A binder for this site on a bacterial SMI1/KNR4 family protein had to negotiate a surface crowded with charge. Loops rich in aspartate lay beside arginines on helices and strands, with only a few aromatic rings among them. Such groups are well solvated, and covering them is costly unless the binder supplies partners to replace the water.

The target sequence was: MKLLNAKELYDTFEYPESFQKVVELNLIDYDLWYLMSNEQVLTRIEGLKNRYPNRKLIPFARRDDSDDIACFEIGKADKVEIIHDFTGVGYEQRKEFETFWDWFKSAIDEMVEYNE

The starting design, an 87-residue minibinder, was: MEILSLTVEERGDDLYGTLVFEVLGQRLTVPGVYRNGVVEVRSPDSRIVREFLAKQRDHRLEIRAAIREARELADEALKEAAKRRNQ

All structures and effects described here were computed, and none was confirmed by experiment. Each mutant was built from the best design so far, the incumbent, and compared with it. Because mutations came in pairs, explanations of their separate effects are inferences.

## Mutant 1: positions 42 and 43

Glutamine in place of Arg42, with aspartate in place of Ser43, was predicted to weaken binding greatly. No reliable complex emerged. On the binder's fourth strand, Arg42 had formed a salt bridge with target Asp67, while Ser43, in the following loop, had hydrogen-bonded to target Ser66 and Asp67. Removing a positive charge and adding a negative one probably suited this acidic loop poorly.

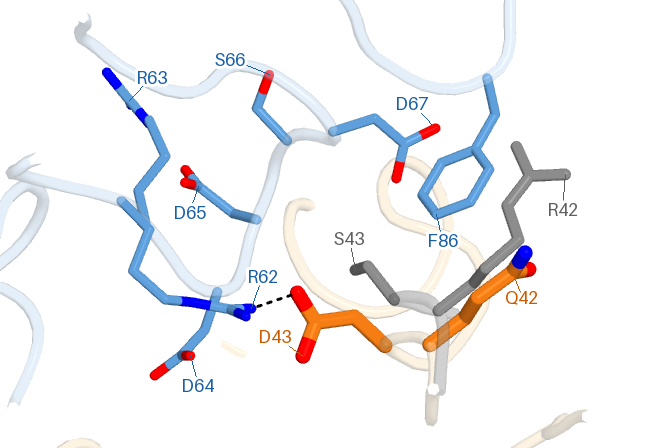
Gln42 and Asp43 near target Asp65, Ser66, Asp67 and Phe86, with old side chains gray, new ones orange and target residues blue. Dashes in these pictures mark polar contacts in a single prediction; the description keeps to bonds found in a majority of the models.

## Mutant 2: positions 40 and 43

With arginine in place of Glu40 and leucine in place of Ser43, computed binding fell steeply. The model could not place the binder with confidence. Glu40, also on the fourth strand, had paired with target Arg51, so reversing its charge plausibly turned attraction into repulsion.

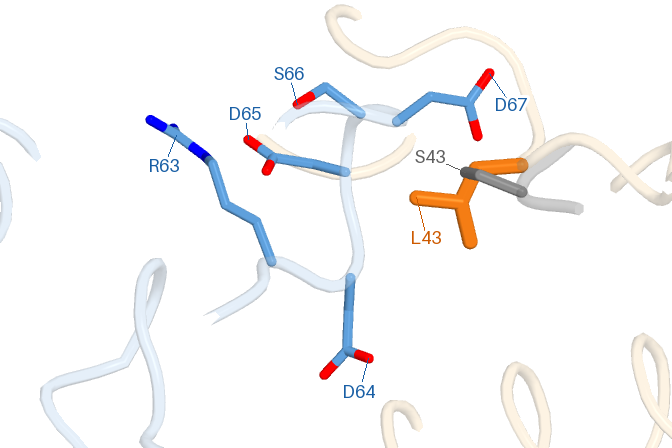
Leucine in place of Ser43, with target residues Arg63 to Asp67.

## Mutant 3: positions 43 and 48

Methionine in place of Ser43 and glutamate in place of Ile48 had a positive predicted effect, and this mutant became the incumbent. Met43 gave up the hydrogen bond to target Ser66 but kept the backbone bond to Asp67 and lay along the target loop from Asp64 to Asp67. This broader packing was the likelier source of the gain, since position 48, in the first helix, had no lasting target contact before or after.

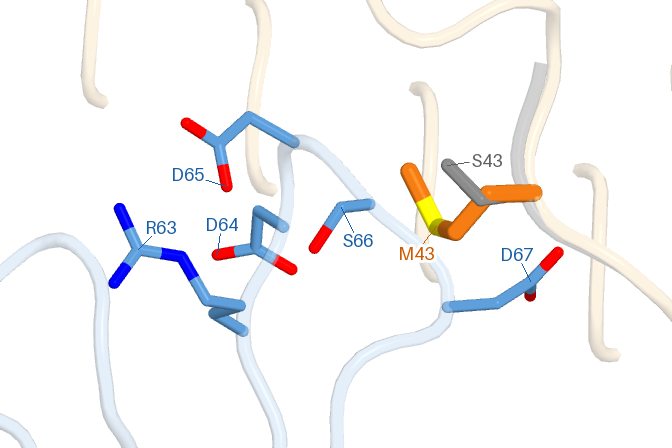
Methionine in place of Ser43, with target residues Arg63 to Asp67.

## Mutant 4: positions 68 and 71

Computed binding dropped sharply with tyrosine in place of Arg68 and tryptophan in place of Arg71. The binder's position became uncertain. From the second helix, Arg68 had bridged target Asp29 and Asp64 and rested on Tyr34. Losing those ion pairs probably outweighed any relief from removing Arg71, which had been close to the like charge of target Arg62.

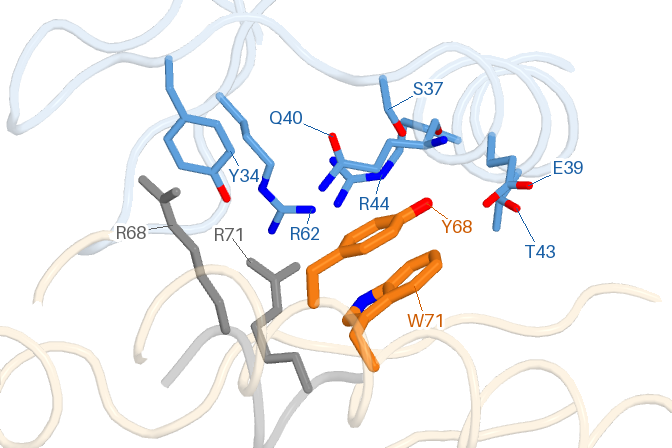
Tyr68 and Trp71, with target residues including Tyr34, Gln40 and Arg62.

## Mutant 5: positions 42 and 53

Aspartate in place of Arg42 and arginine in place of Leu53 had a strongly negative predicted effect. No dependable arrangement was found. Asp42 would have confronted target Asp67, its former salt-bridge partner, with a like charge. Leu53, in the first helix, had only grazed target Leu32, Asp65 and Tyr114.

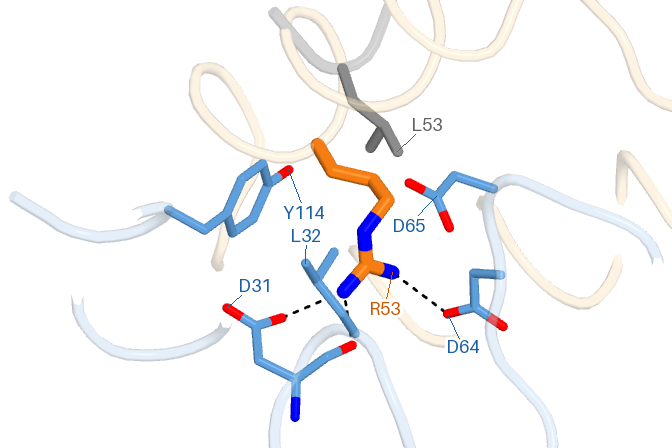
Arginine in place of Leu53, near target Leu32, Asp65 and Tyr114.

## Mutant 6: positions 40 and 61

Aspartate in place of Glu40, with arginine in place of Leu61, was predicted to strengthen binding, and both mutations were carried forward. The shorter acid retained target Arg51 and Phe86, added a salt bridge to Arg44, and was no longer close to Asp85. Binder Val39 also gained a backbone hydrogen bond to target Arg44, suggesting a better-seated strand. Position 61, in the second helix, made no persistent contact in either form.

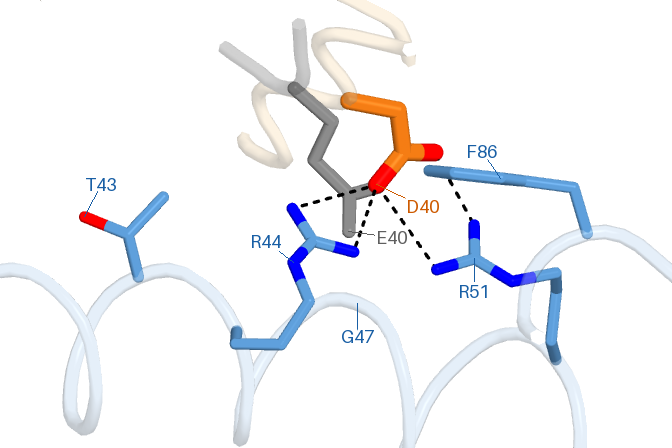
Aspartate in place of Glu40, with target Arg44, Arg51 and Phe86.

## Mutant 7: positions 41 and 43

Leucine in place of Val41 and aspartate in place of Met43 sent computed binding far down. The complex was no longer well defined. Val41 had merely brushed target Arg44 and Phe86, whereas Met43 had covered the acidic loop. As in mutant 1, a carboxylate there was probably repelled.

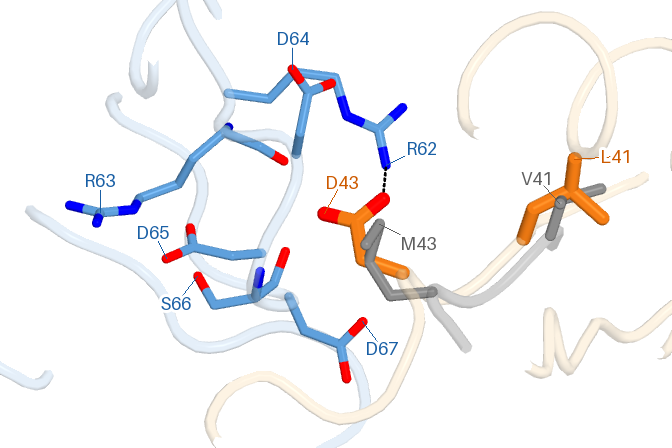
Leu41 and Asp43, with target residues Arg62 to Asp67.

## Mutant 8: positions 43 and 71

The predicted effect of leucine in place of Met43 and glutamine in place of Arg71 was strongly negative. Branched Leu43 kept the backbone bond to target Asp67 but packed only against Asp64 and Ser66. Gln71 hydrogen-bonded to target Arg62, yet neighbouring binder Glu72 lost its links to target Gln40 and Arg62. Relieving an apparent charge conflict did not seem to compensate for these losses.

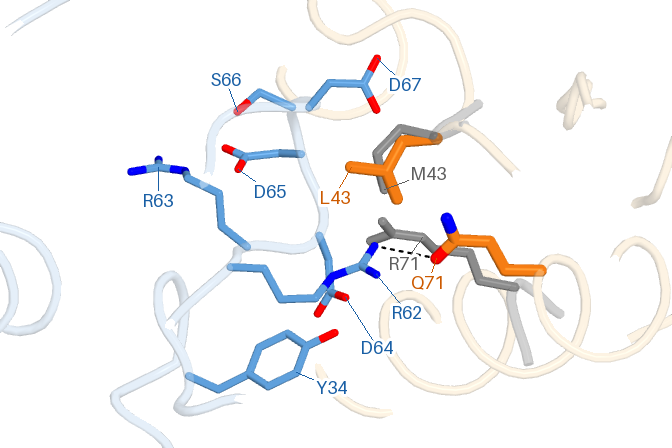
Leu43 and Gln71, with target Tyr34 and residues Arg62 to Asp67.

## Mutant 9: positions 60 and 64

Leucine in place of Arg60 and histidine in place of Arg64 lowered computed binding. In the second helix, Leu60 still touched target Tyr114 but could not hydrogen-bond to its backbone. His64 rested on target Leu32, abandoning arginine's salt bridges to Asp29, Asp31 and Asp64. A shorter, mostly neutral side chain was presumably a poor match for this acidic cluster.

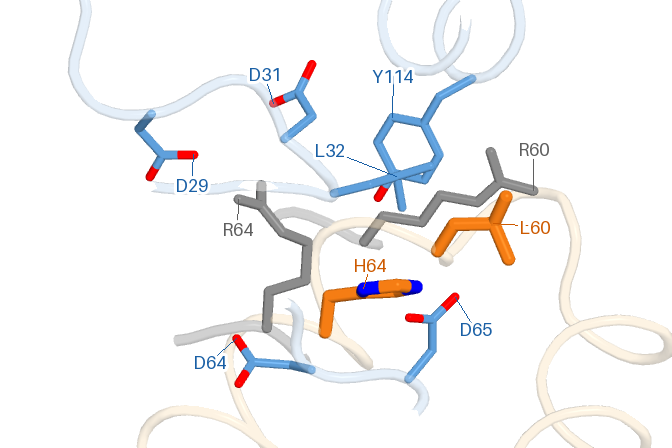
Leu60 and His64, with target Asp29, Asp31, Leu32, Asp64 and Tyr114.

## Mutant 10: positions 50 and 72

Glutamate in place of Arg50 and lysine in place of Glu72 were predicted to weaken binding severely. The model settled on no clear complex. Arg50, in the first helix, had paired with target Asp65, and Glu72, in the second, with target Arg62. Each reversal would have set like charges together.

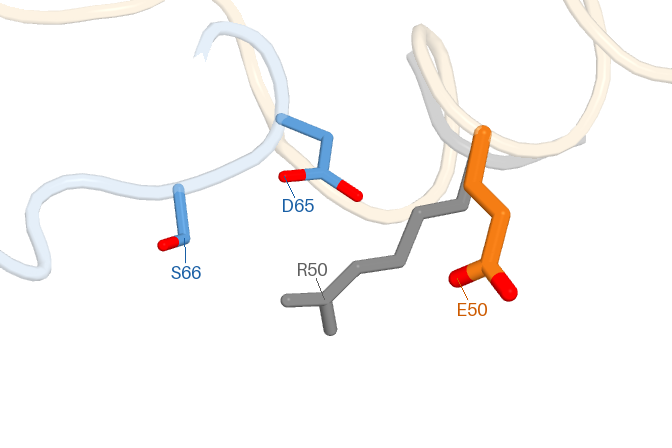
Glutamate in place of Arg50, with target Asp65 and Ser66.

## Mutant 11: positions 71 and 72

With methionine in place of Arg71 and glutamine in place of Glu72, computed binding went down substantially. Met71 scarcely reached target Arg62, and Gln72 kept neither the salt bridge to it nor the hydrogen bond to target Gln40. Binder Val39 and Asp40 also lost their bonds to target Arg44, so the charged pair may have helped to position the wider interface.

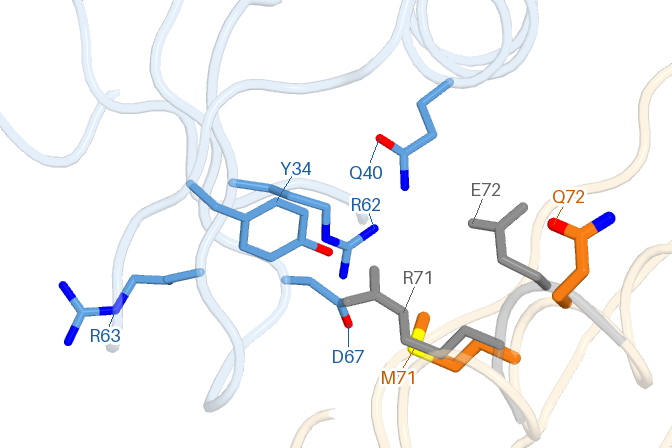
Met71 and Gln72, with target residues including Gln40 and Arg62.

## Mutant 12: positions 60 and 68

Leucine in place of Arg60, with glutamate in place of Arg68, had a large negative predicted effect. No trustworthy placement remained. Leu60 had been compatible with a defined complex in mutant 9, which cast suspicion on Glu68, an acid directed towards target Asp29 and Asp64.

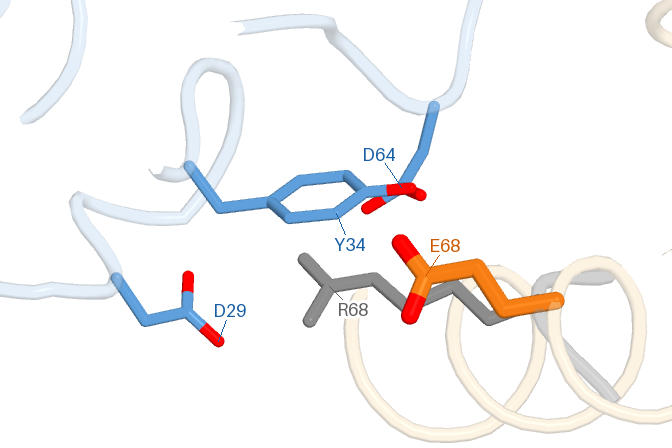
Glutamate in place of Arg68, overlaid on the incumbent's pose, with target Asp29, Tyr34 and Asp64.

## Mutant 13: positions 41 and 72

Methionine in place of Val41 and tyrosine in place of Glu72 were predicted to weaken binding. Met41 remained as peripheral to target Arg44 and Phe86 as valine had been. Tyr72 found no steady partner, again suggesting that target Gln40 and Arg62 were better served by a carboxylate.

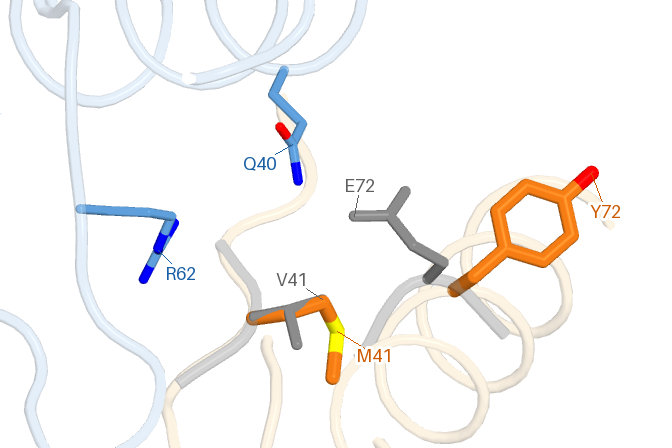
Met41 and Tyr72, with target Gln40 and Arg62.

## Mutant 14: positions 57 and 79

Computed binding declined with lysine in place of Arg57 and arginine in place of Lys79. In the loop between the binder's helices, Lys57 preserved the hydrogen bond to the backbone of target Glu116. Arg79, on the second helix, lost lysine's bond to target Thr43, and binder Glu72 lost its partners too. Conserving charge apparently did not conserve geometry.

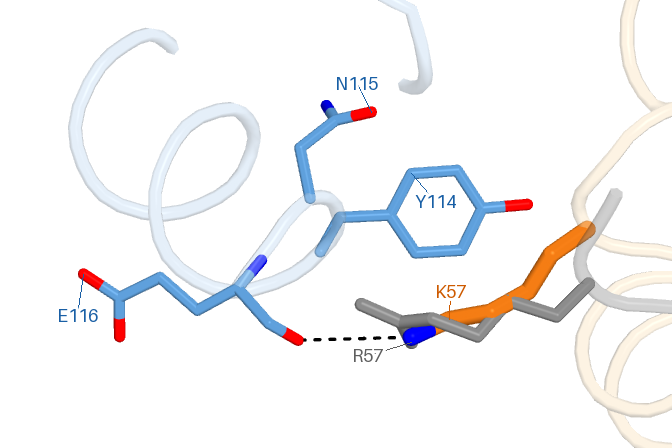
Lysine in place of Arg57, with target Tyr114, Asn115 and Glu116.

## Mutant 15: positions 40 and 42

Glutamate in place of Asp40 and serine in place of Arg42 reduced computed binding greatly. Glu40 still paired with target Arg44 and Arg51, and both positions still touched Phe86, so their own contacts did not explain the size of the fall. Lost contacts at binder Val39, Met43 and Glu72 hinted at a broader shift.

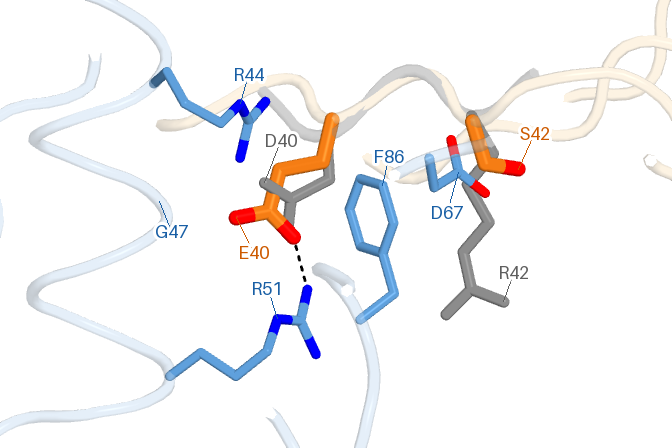
Glu40 and Ser42, with target Arg44, Arg51, Asp67 and Phe86.

## Mutant 16: positions 43 and 57

Phenylalanine in place of Met43 and threonine in place of Arg57 had a negative predicted effect. Phe43 covered target Asp64 to Ser66 but no longer packed on Asp67, and binder Ser46, Val49 and Arg50 each lost an interaction with target Asp65. The rigid ring may have displaced the first helix, while Thr57 seemed too short to reach target Glu116.

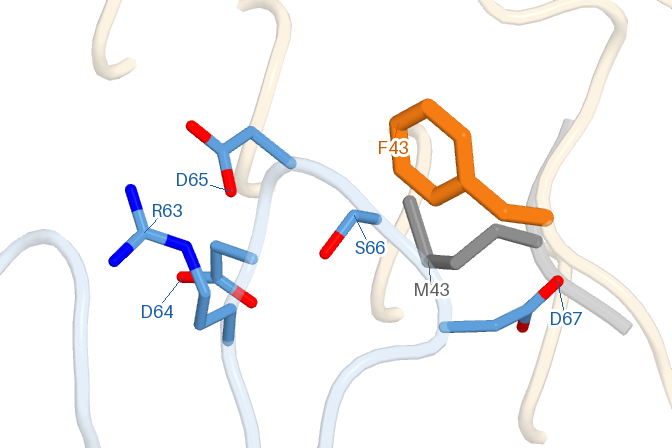
Phenylalanine in place of Met43, with target residues Arg63 to Asp67.

## Mutant 17: positions 31 and 42

Arginine in place of Pro31 and histidine in place of Arg42 raised computed binding, making this the new incumbent. Position 31, on the third strand, had no regular target contact in either form. Arg42 had by then lost its salt bridge to target Asp67, and His42 likewise simply packed on Phe86. Binder Arg71 gained a hydrogen bond to the backbone of target Arg63, while binder Arg50 lost one to Asp65. These contacts offered no clear explanation for the gain.

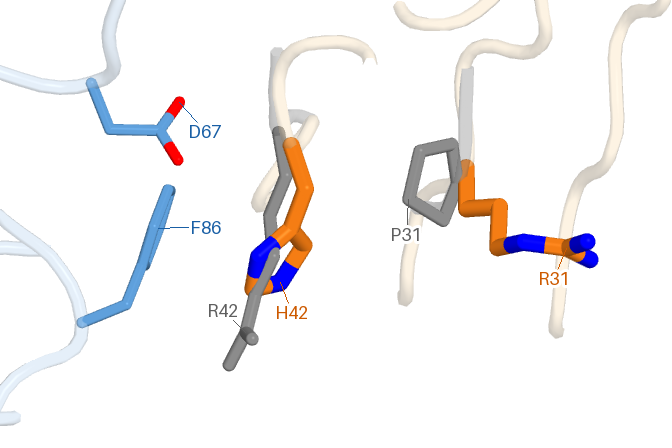
Arg31 and His42, with target Asp67 and Phe86.

## Mutant 18: positions 42 and 50

Proline in place of His42, with lysine in place of Arg50, was predicted to weaken binding. Pro42 still met target Phe86, although proline can distort a strand. Lys50 touched target Asp65 without the salt bridge, and binder Val49 lost contact with that residue, suggesting that arginine's reach and broad charged end mattered.

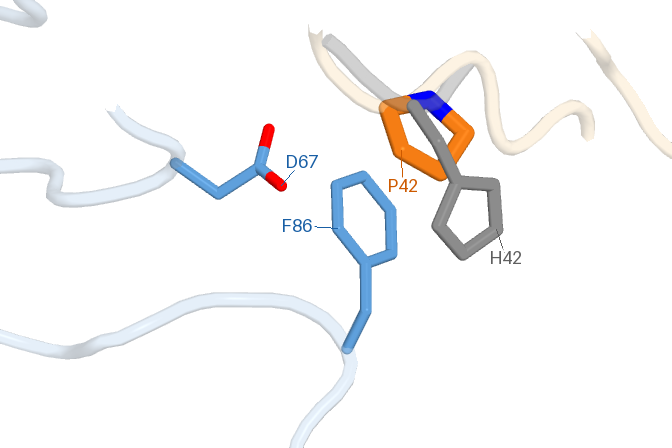
Proline in place of His42, with target Asp67 and Phe86.

## Mutant 19: positions 42 and 60

The predicted effect of lysine in place of His42 and tyrosine in place of Arg60 was negative. Lys42 stayed against target Phe86. Tyr60 packed on target Asp31, Leu32 and Tyr114, moving its hydrogen bond from the backbone of Tyr114 to that of Asp31. Binder Arg64, however, lost its salt bridge to target Asp64, so the added bulk may have disturbed a more valuable interaction.

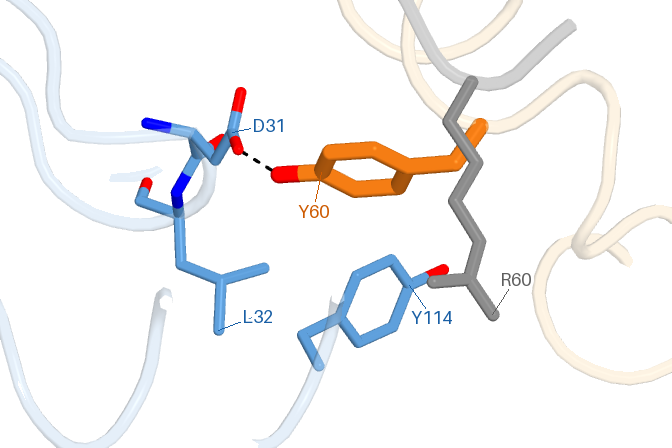
Tyrosine in place of Arg60, with target Asp31, Leu32 and Tyr114.

## The resulting design and the demands of the site

Mutant 17 was the best design overall, with a confidently modelled interface and predicted binding far stronger than at the start. It carried Arg31, Asp40, His42, Met43, Glu48 and Arg61, and its sequence was: MEILSLTVEERGDDLYGTLVFEVLGQRLTVRGVYRNGVVDVHMPDSREVREFLAKQRDHRREIRAAIREARELADEALKEAAKRRNQ

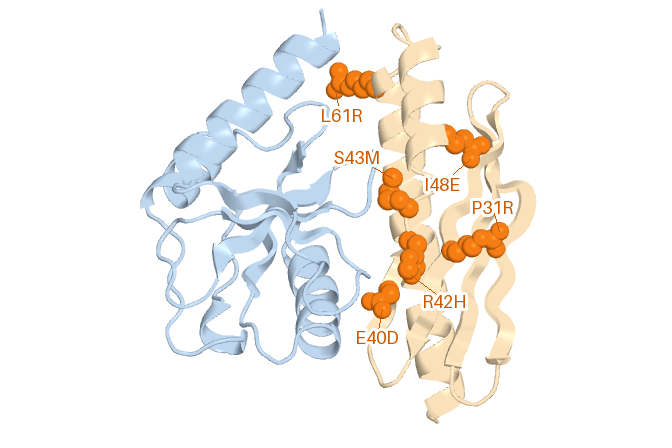
The whole final complex, with the target pale blue, the binder pale orange and side chains that differ from the start as orange spheres.

The predictions favoured a binder that matched charge patch by patch. Arginines at binder positions 64 and 68 served the target cluster of Asp29, Asp31 and Asp64, and arginine at 50 served Asp65. Binder Arg57 and Arg60 hydrogen-bonded to the backbone near the target's C-terminus. The target's Arg44 and Arg51 were best met by aspartate at binder position 40, and the region around its Gln40, Thr43 and Arg62 by binder Arg71, Glu72 and Lys79. Between these polar anchors, flexible methionine was preferred at binder position 43, along the acidic loop, with histidine at 42 against target Phe86.

Although no mutation was tested alone, the predictions argued against acids facing the target's aspartates, against reversing charges in salt bridges, and against trading the interface arginines of the helices for hydrophobic or aromatic side chains. Even exchanges of arginine and lysine fared poorly, as did removing Arg71 despite its like-charged neighbour, suggesting that this site required the right reach and shape as well as the right charge.